# A nanobody against a DUF6894 domain: hydrophobic patches among carboxylates

A surface that mixes hydrocarbon with carboxylates poses two problems at once. A binder must cover the nonpolar side chains closely, yet avoid stripping water from the neighbouring charges without offering them a partner. Such a site occurs on the target here, a DUF6894 domain-containing protein from Lichenibacterium.

Target sequence: MPRYYFDIYDNENLFQDDYGIELESLYAARDQAIALLPDVARDVLPDGDHHTFKAVVKCRERRVRYVVSLTLDGAWVEPPTYAEGEPAPP

Starting nanobody: QVQLVESGGGLVQAGGSLRLSCAASGITLGFLRNAWYRQDPGKQRALVARISFFGNTFYDDSVKGRFTISRDNAKNTVHLQMNSLKPEDTAVYYCNARRYYGGEDYWGQGTQVTVSS

Structure prediction before any mutation:
Amino acid sequence: MPRYYFDIYDNENLFQDDYGIELESLYAARDQAIALLPDVARDVLPDGDHHTFKAVVKCRERRVRYVVSLTLDGAWVEPPTYAEGEPAPP
Amino acid sequence: QVQLVESGGGLVQAGGSLRLSCAASGITLGFLRNAWYRQDPGKQRALVARISFFGNTFYDDSVKGRFTISRDNAKNTVHLQMNSLKPEDTAVYYCNARRYYGGEDYWGQGTQVTVSS
């Protein structure tokens, strides 16, 4: 089976895959990368209103074959008041 | 070829400690779901602990506060620190790694832990 390598970015922080894994196809490698990112995000979020996770799929020759990002962009519609959200003296 | 090799099991008296190790080859453990399971005689394997990509942990209630799962990504190893051991902790302990999409789990061959009264 072909071997694929998965580099993960937590914002700018790279976690490089030195071993890779044999998968039945490039489509399986894409889906492995897509399935990995929600689990990575679950471990980190919440962490502010903006966060991007990226997976880079490389083949045996270390050429990039697929890139996928999962991005959180949150925004207040109206800024919360002190009484509504802060853990503060009553 | 993917291999998981457990070590660190043995016989220990109640109240003692053991540290299980799982060494992986042919895969990067951190890019799979990693866990420790136990198997009692005549029963199915049961989850003991798991560790996520960034090191967040989950424990079965029976071991919470006594066992600690950890991963050393540089050495490609997962560990289970077992403290305050009880006779009911006696089982075969298995290292597990699972693909996020499709495929089968990878299992070690197991290491026996025996806790005497």
């Amino acid at each position: 089976m072909p071997r694929y390598y998965f580099d993960i970015y937590d914002n700018e922080n790279l976690f490089q895959d030195d071993y890779g894994i044999e998968l039945e196809s490039l489509y399986a490698a894409r889906d492995q990368a897509i399935a990995l990112l929600p689990d990575v995000a679950r471990d980190v979020l919440p962490d502010g209103d903006h966060h991007t996770f990226k997976a880079v799929v490389k083949c045996r020759e270390r050429r990039v074959r697929y890139v996928v990002s999962l991005t959180l962009d949150g925004a207040w519609v109206e800024p919360p008041t002190y009484a509504e959200g802060e853990p503060a003296p009553p | 070829q993917v291999q998981l090799v457990e070590s660190g099991g043995g016989l220990v008296q109640a109240g003692g400690s053991l540290r299980l190790s799982c060494a992986a080859s042919g895969i990067t453990l951190g890019f799979l779901r990693n866990a420790w399971y136990r198997q009692d005689p005549g029963k199915q394997r049961a989850l003991v602990a798991r560790i996520s990509f960034f090191g967040n942990t989950f424990y079965d209630d029976s071991v919470k506060g006594r066992f600690t799962i950890s991963r050393d990504n540089a050495k490609n190893t997962v560990h289970l620190q077992m403290n305050s051991l009880k006779p009911e902790d006696t089982a075969v302990y298995y290292c597990n790694a699972r693909r996020y999409y499709g495929g089968e789990d990878y299992w070690g061959q197991g290491t026996q832990v025996t806790v005497s009264s």

All structures and effects described here come from computational prediction, and none is measured. Numbering runs sequentially along each chain, without an antibody scheme, and residue labels belong to the target unless marked as the binder's. Each round is compared with the baseline, the best design up to that point.

Initially, the binder's CDR1 lies against F6, I8, F15 and the loop from D17 to I21. CDR2 reaches the helical residues V40, D43 and V44, while CDR3 meets the stretch from I21 to D39.

## The strand patch and its neighbouring helix

Round 1 substitutes F to Y at position 53, N to R at 56 and R to Y at 99. Carrying these, the binder is predicted to bind worse than the baseline. The original residues touch I8, F15 and V40, meet D43, and form a salt bridge with E24, respectively. The variant cannot be placed reliably, leaving the cause unresolved.

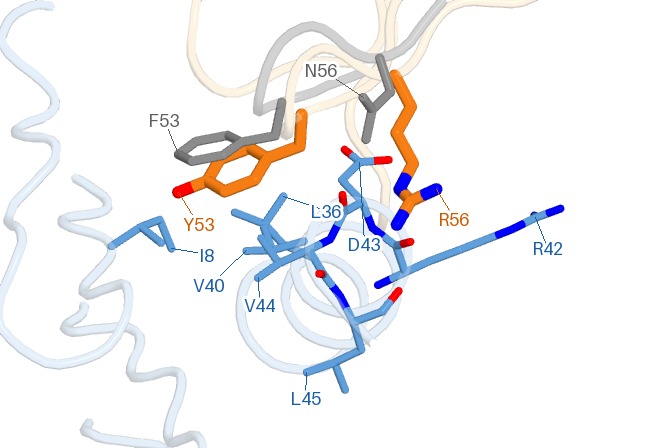
F to Y at 53 and N to R at 56, laid onto the earlier pose near I8, V40 and D43, with old side chains gray, new ones orange and target residues blue. These views use one predicted model apiece and draw its polar contacts as dashes; only those that persist from model to model count as bonds in the text.

Round 2 brings F to L at position 31, N to R at 56 and Y to W at 101. If the binder takes these on, its predicted engagement is enhanced, and all three enter the baseline. The leucine keeps the contacts with F6, I8 and F15, adds I21 and makes a backbone hydrogen bond to Q32. The arginine forms a salt bridge with D43 and bonds to the backbone of R42, while the tryptophan exchanges a bond to Q32 for one to D31. Charge pairing plausibly helps, but the contributions cannot be separated.

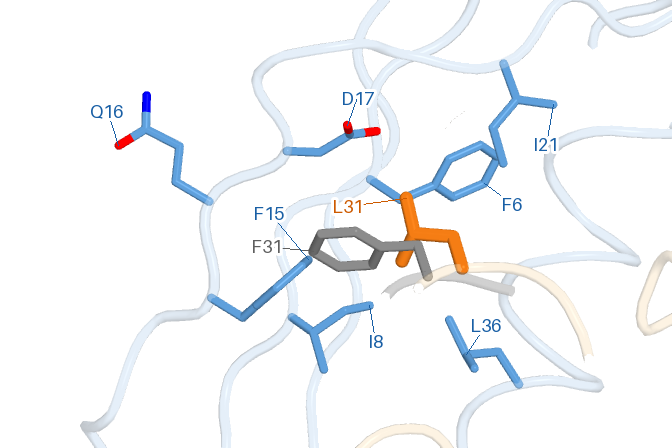
F to L at 31 beside F6, I8, F15 and I21.

Round 3 combines L to M at position 31, S to N at 52 and Y to F at 100. With these, the modelled complex seems far more loosely bound. No dependable arrangement emerges. Phenylalanine lacks the hydroxyl with which binder Y100 can bond to D39, but the serine's bond to D43 and the leucine's fit are also at stake.

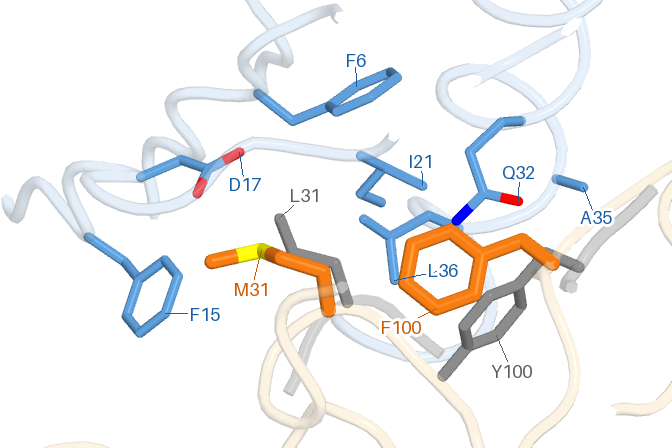
L to M at 31 and Y to F at 100, laid onto the earlier pose near F6, F15, Q32 and L36.

Round 4 isolates F to Y at position 53. Carrying it, the binder is expected to bind far worse. The phenylalanine rests among I8, F15 and V40, and the variant finds no credible placement. In this pose, the added hydroxyl may face nonpolar surroundings that cannot repay its loss of water.

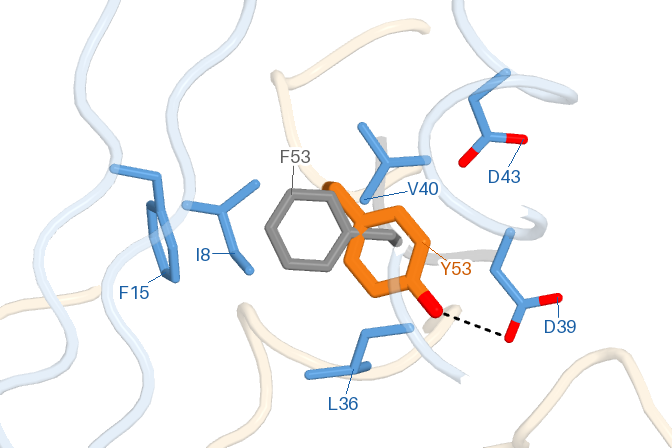
F to Y at 53 near I8, F15 and V40.

Round 5 makes only Y to E at position 100. Predicted engagement is then severely impaired. The tyrosine lies along Q32, A35 and L36 and hydrogen bonds to D39. The variant's position is uncertain, but losing a ring on which this arrangement relies could explain the cost.

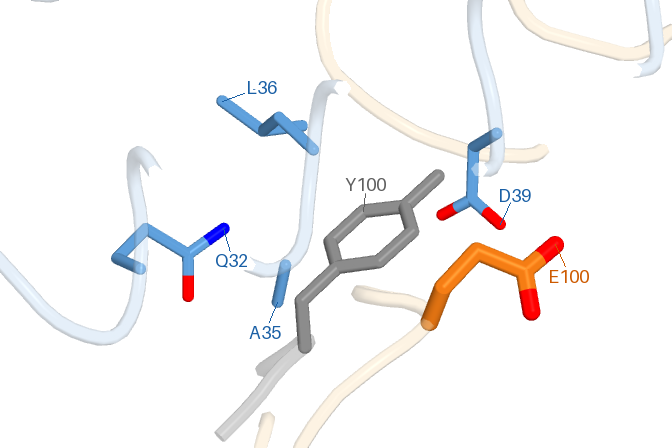
Y to E at 100 beside Q32, A35, L36 and D39.

Round 6 introduces L to Y at position 32, F to H at 54 and R to V at 56. With these, the complex is predicted to be more loosely bound. The leucine only grazes the target, but histidine is more polar than the ring covering V40 and V44, and valine cannot pair with D43. Either loss might matter, though no reliable structure confirms it.

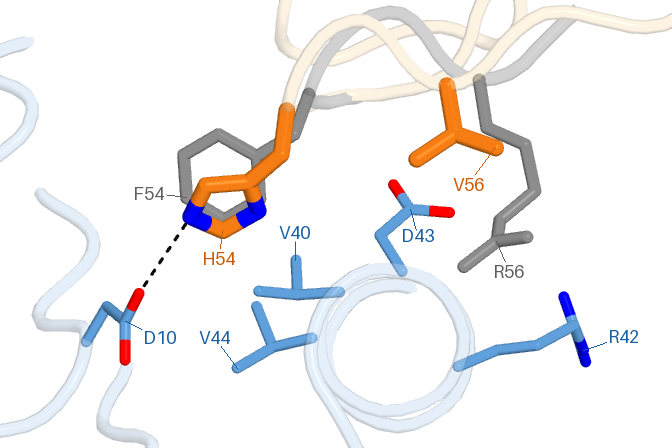
F to H at 54 and R to V at 56 near D10, V40, D43 and V44.

Round 7 alters CDR1 with I to R at position 27, L to V at 31 and L to F at 32. Carrying these, the binder is computed to bind far worse. Positions 27 and 32 previously just brush I21, whereas 31 sits on F6, I8 and F15. Shorter valine may fall short of that patch, but the variant's placement is too doubtful to tell.

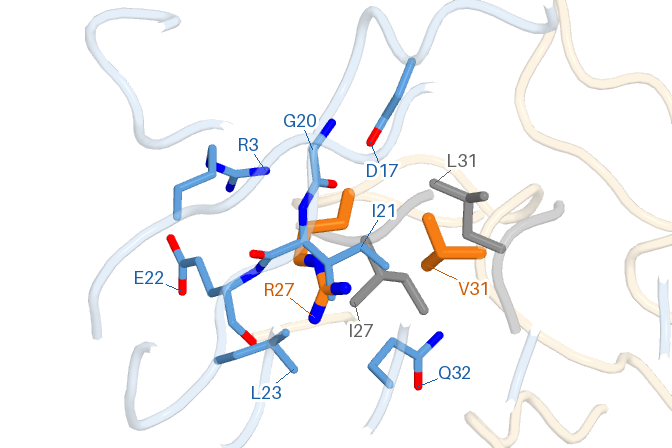
L to V at 31 and I to R at 27, laid onto the earlier pose near D17, G20 and I21.

## The helix carboxylates and the D17 loop

Round 8 changes CDR2 through S to R at position 52, F to L at 53 and G to F at 55. If the binder takes these on, its modelled engagement is impaired. The arginine replaces a hydrogen bond with salt bridges to D39 and D43. However, the leucine misses V40, binder F54 leaves V44, and the new phenylalanine finds no lasting partner. Extra ion pairs apparently fail to offset the thinner nonpolar contact.

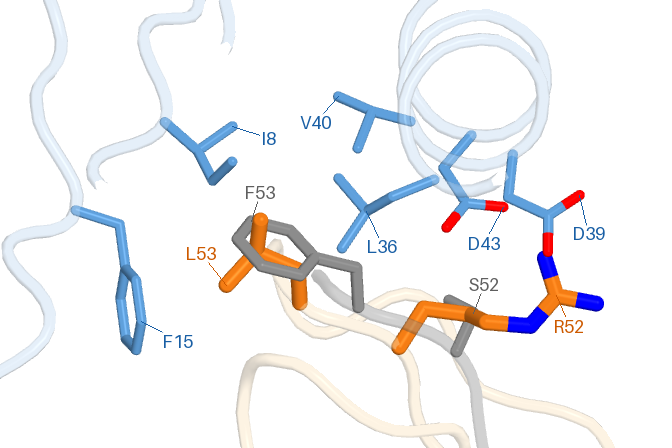
F to L at 53 and S to R at 52 near I8, V40, D39 and D43.

Round 9 makes T to S at position 28, S to K at 52 and G to L at 102. With these, the modelled complex seems more tightly bound, and the variant becomes the baseline. The serine keeps the hydrogen bond to D17 but gives up those to G20. The lysine lies against D43, and the leucine reaches A35, where glycine had no steady contact.

The whole binder also shifts. Binder R33 now pairs with D43, binder L31 reaches L36, and binder F53 moves away from F15 to meet D39. The gain may belong to this new seating as much as to any single side chain.

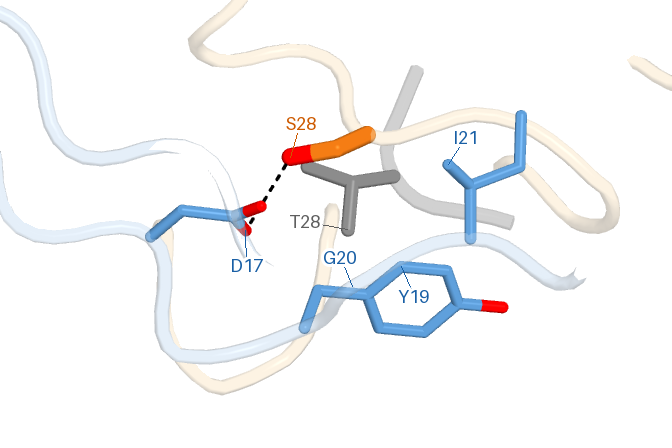
T to S at 28 beside D17, Y19 and G20.

Round 10 tests R to Y at position 99 alone. Carrying it, the binder is predicted to bind worse. The tyrosine preserves the hydrogen bond to Q32 and adds contact with L36 and D39. Yet binder F53 loses I8, and binder F54 loses V40 and V44, suggesting that a local gain in CDR3 unseats CDR2.

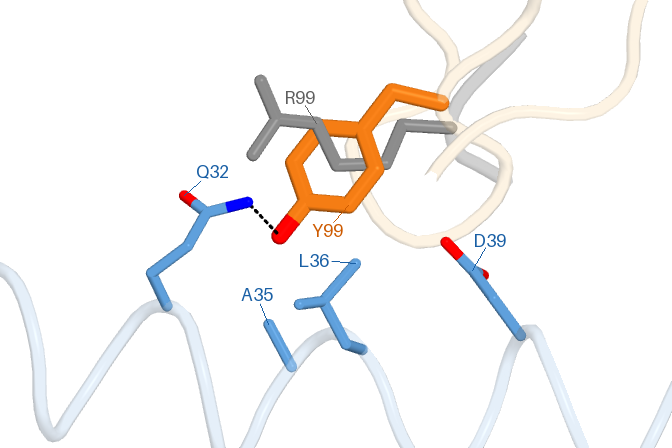
R to Y at 99 beside Q32, L36 and D39.

Round 11 combines S to L at position 28, F to K at 53 and W to K at 101. Expected engagement is greatly impaired, and no trustworthy complex forms. The changes remove the hydroxyl bonded to D17, the ring on I8 and V40, and the ring on A35 and P38. Positive charge seems a poor replacement for these, even on an acidic target.

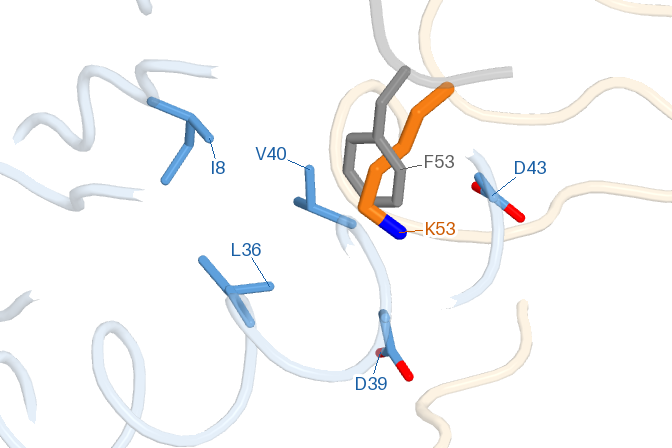
F to K at 53 near I8, D39, V40 and D43.

## Where CDR1 and CDR2 meet the strands

Round 12 makes G to R at position 30. With it, the modelled complex seems much more loosely bound. The glycine only skims I8 and F15, whereas arginine presses against F15 and the binder shifts. Binder L31 trades F15 and L36 for other neighbours, and binder R33 loses its salt bridge to D43. There appears to be little room for a large side chain here.

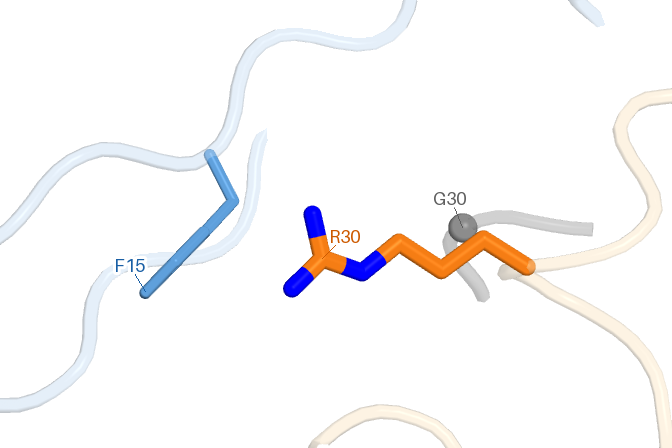
G to R at 30 beside F15.

Round 13 reverses an earlier change, with S to T at position 28. Carrying it, the binder is predicted to bind far worse. Threonine keeps D17 and Y19 and adds F15, but binder R33 loses its salt bridge and binder L102 leaves A35. The extra methyl group, accommodated in the original pose, may disturb the shifted one.

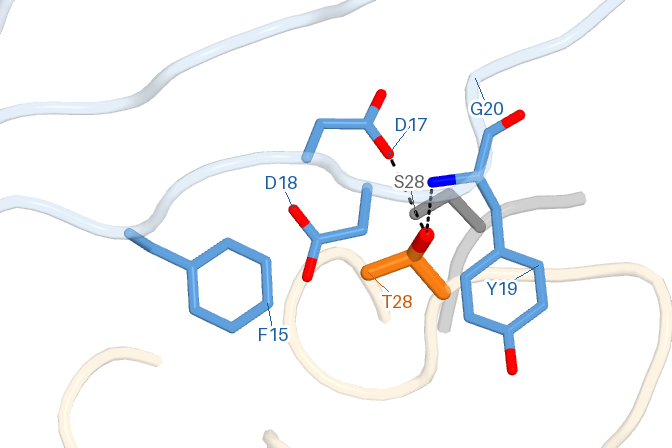
S to T at 28 near F15, D17 and Y19.

Round 14 brings L to Y at position 31, Y to N at 100 and L to I at 102. If the binder takes these on, its computed engagement is severely impaired. The replaced residues touch the F6 patch, R42 and A35, respectively. A bulky phenol might crowd that patch, but without a settled structure the cause stays open.

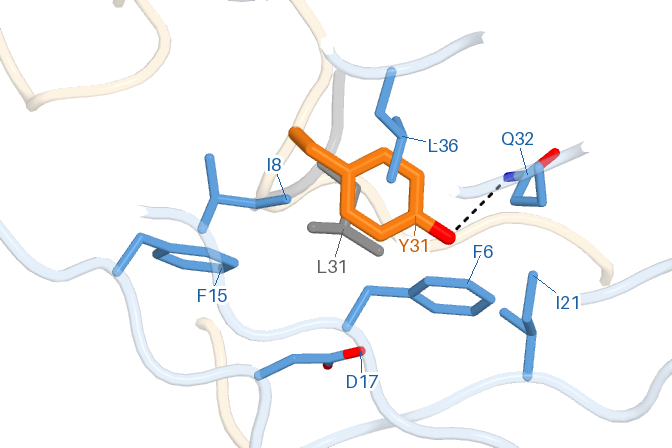
L to Y at 31 among F6, I8, F15 and L36.

Round 15 returns to F to Y at position 53. With it, the modelled complex seems more tightly bound, and tyrosine joins the baseline. The residue keeps I8, D39, V40 and D43, while binder S28 moves from D17 and Y19 to F15. These contacts do not explain the gain. The contrast with round 4 suggests that the shifted ring, now near D39 and away from F15, has space for a hydroxyl.

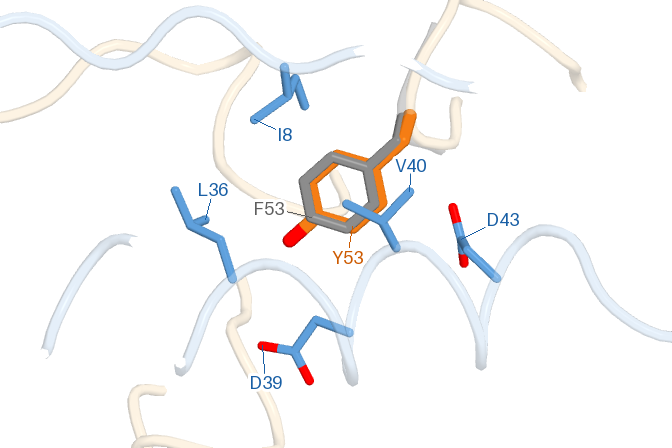
F to Y at 53 near I8, D39, V40 and D43.

## CDR1 and CDR3 around F15 and D39

Round 16 combines S to Y at position 28, R to E at 99 and Y to E at 100. Carrying these, the binder is expected to bind far worse, and its location becomes uncertain. The old residues meet F15, Q32, and D39 with R42, respectively. Crowding at 28 or adjacent negative charges facing an acidic surface could be responsible.

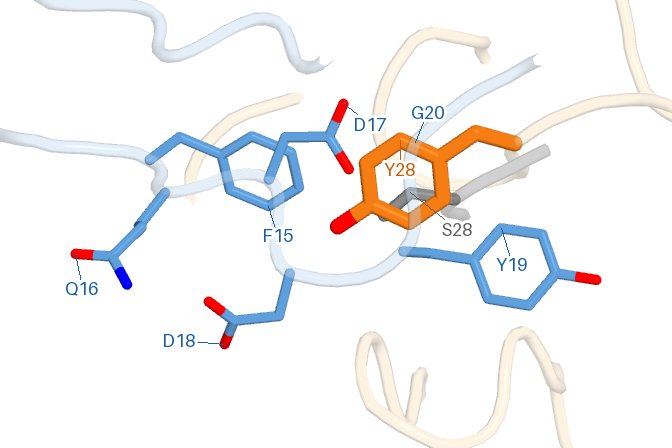
S to Y at 28 near F15, D17 and Y19.

Round 17 makes I to L at position 27, G to L at 30 and W to K at 101. Predicted engagement is greatly impaired. Position 27 loosens its hold on I21, and lysine keeps the backbone bond to D39 but loses P38. The leucine at 30 meets I8, F15 and D17 while binder L31 loses I8. As in round 12, filling position 30 may displace its neighbour.

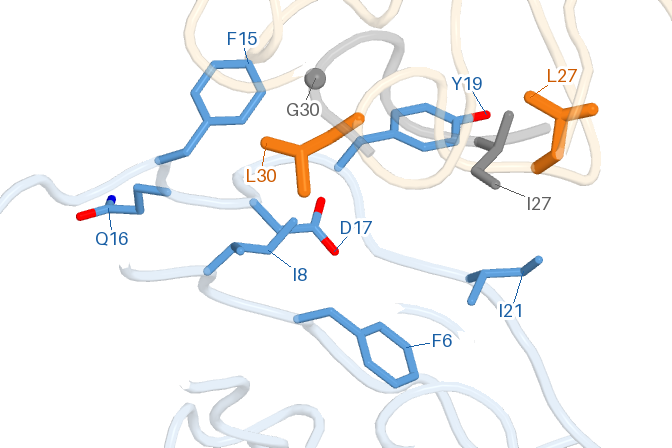
G to L at 30 and I to L at 27 near I8, F15, D17 and I21.

Round 18 introduces L to G at position 32, F to D at 58 and Y to E at 100. With these, the modelled complex seems far more tightly bound, and all three are carried forward. Positions 32 and 58 have no steady target contact before or after. The glutamate gives up the tyrosine's contacts with D39 and R42 and sits near the like charge of D39, ordinarily a liability.

The benefit may be indirect: binder S28 regains its bond to D17, binder L31 touches D17, and binder R33 bonds to the backbone of D39. Glycine could allow CDR1 to settle differently, though no substitution is isolated. Unlike in round 5, the tyrosine has already left Q32, A35 and L36, perhaps making it easier to replace.

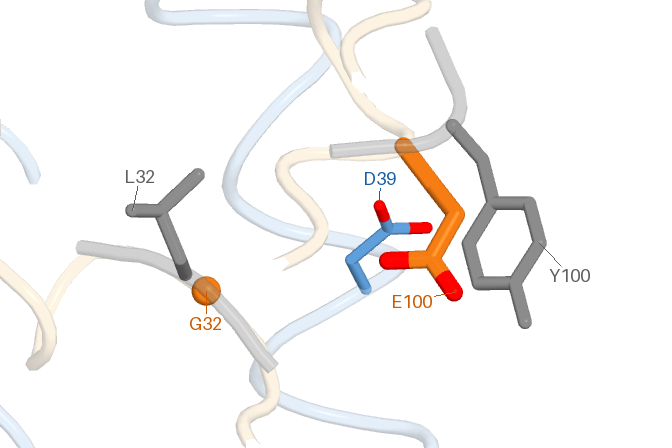
Y to E at 100 and L to G at 32, with the old binder laid onto the new pose and D39 drawn.

Round 19 makes R to K at position 33, D to E at 58 and E to S at 100. Carrying these, the binder is predicted to bind worse. Serine removes the like charge, lysine pairs with both D39 and D43, and position 58 still has no steady partner. However, the backbone of D39 loses arginine's hydrogen bond, binder W101 loses its bond to D39, and binder F54 leaves V44. Those losses may outweigh the better charge match.

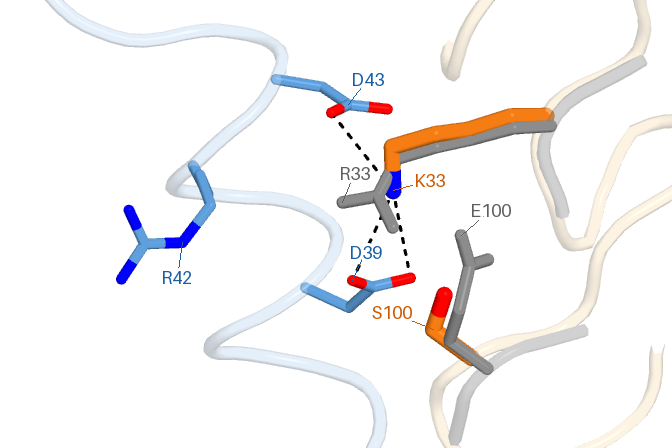
R to K at 33 and E to S at 100 near D39, R42 and D43.

## The assembled interface

The best design overall comes from round 18. It is confidently placed and predicted to bind far better than the starting nanobody.

Final sequence: QVQLVESGGGLVQAGGSLRLSCAASGISLGLGRNAWYRQDPGKQRALVARIKYFGRTDYDDSVKGRFTISRDNAKNTVHLQMNSLKPEDTAVYYCNARREWLGEDYWGQGTQVTVSS

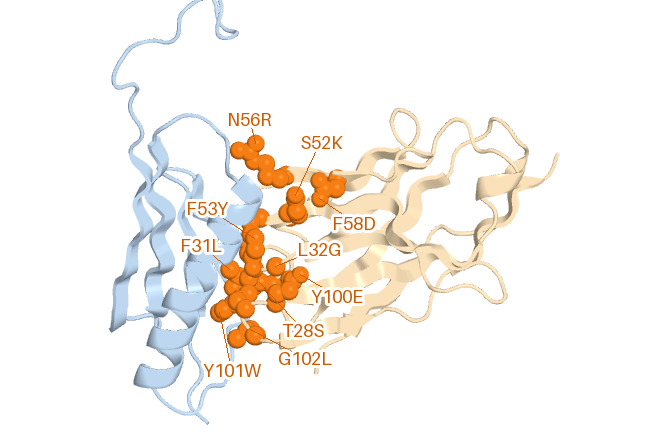
The whole final complex, with the target pale blue, the binder pale orange and side chains that differ from the start as orange spheres.

The predictions favor continuous nonpolar cover of the strands and helix. Binder L31 lies on F6, I8 and F15, and the binder's aromatic Y53 and F54 span I8, L36, V40 and V44. Binder W101 covers F6, I21 and L36, with its neighbour L102 against I21 and Q32.

Around this core, the favored design places positive side chains near the carboxylates: binder R33 and K52 at D43, and binder R56 at D47. CDR1 is best kept small where it approaches the strands, with serine at 28 bonding to D17 and glycine at 30. Glycine at 32, aspartate at 58 and glutamate at 100 are supported only as a set.

The predictions discourage bulk at 28 and 30, tyrosine at 99, and added salt bridges that come at the expense of contact with V40 and V44. Preferences at 53 and 100 depend on the rest of the binder, so a substitution judged in one pose deserves another test when the pose changes.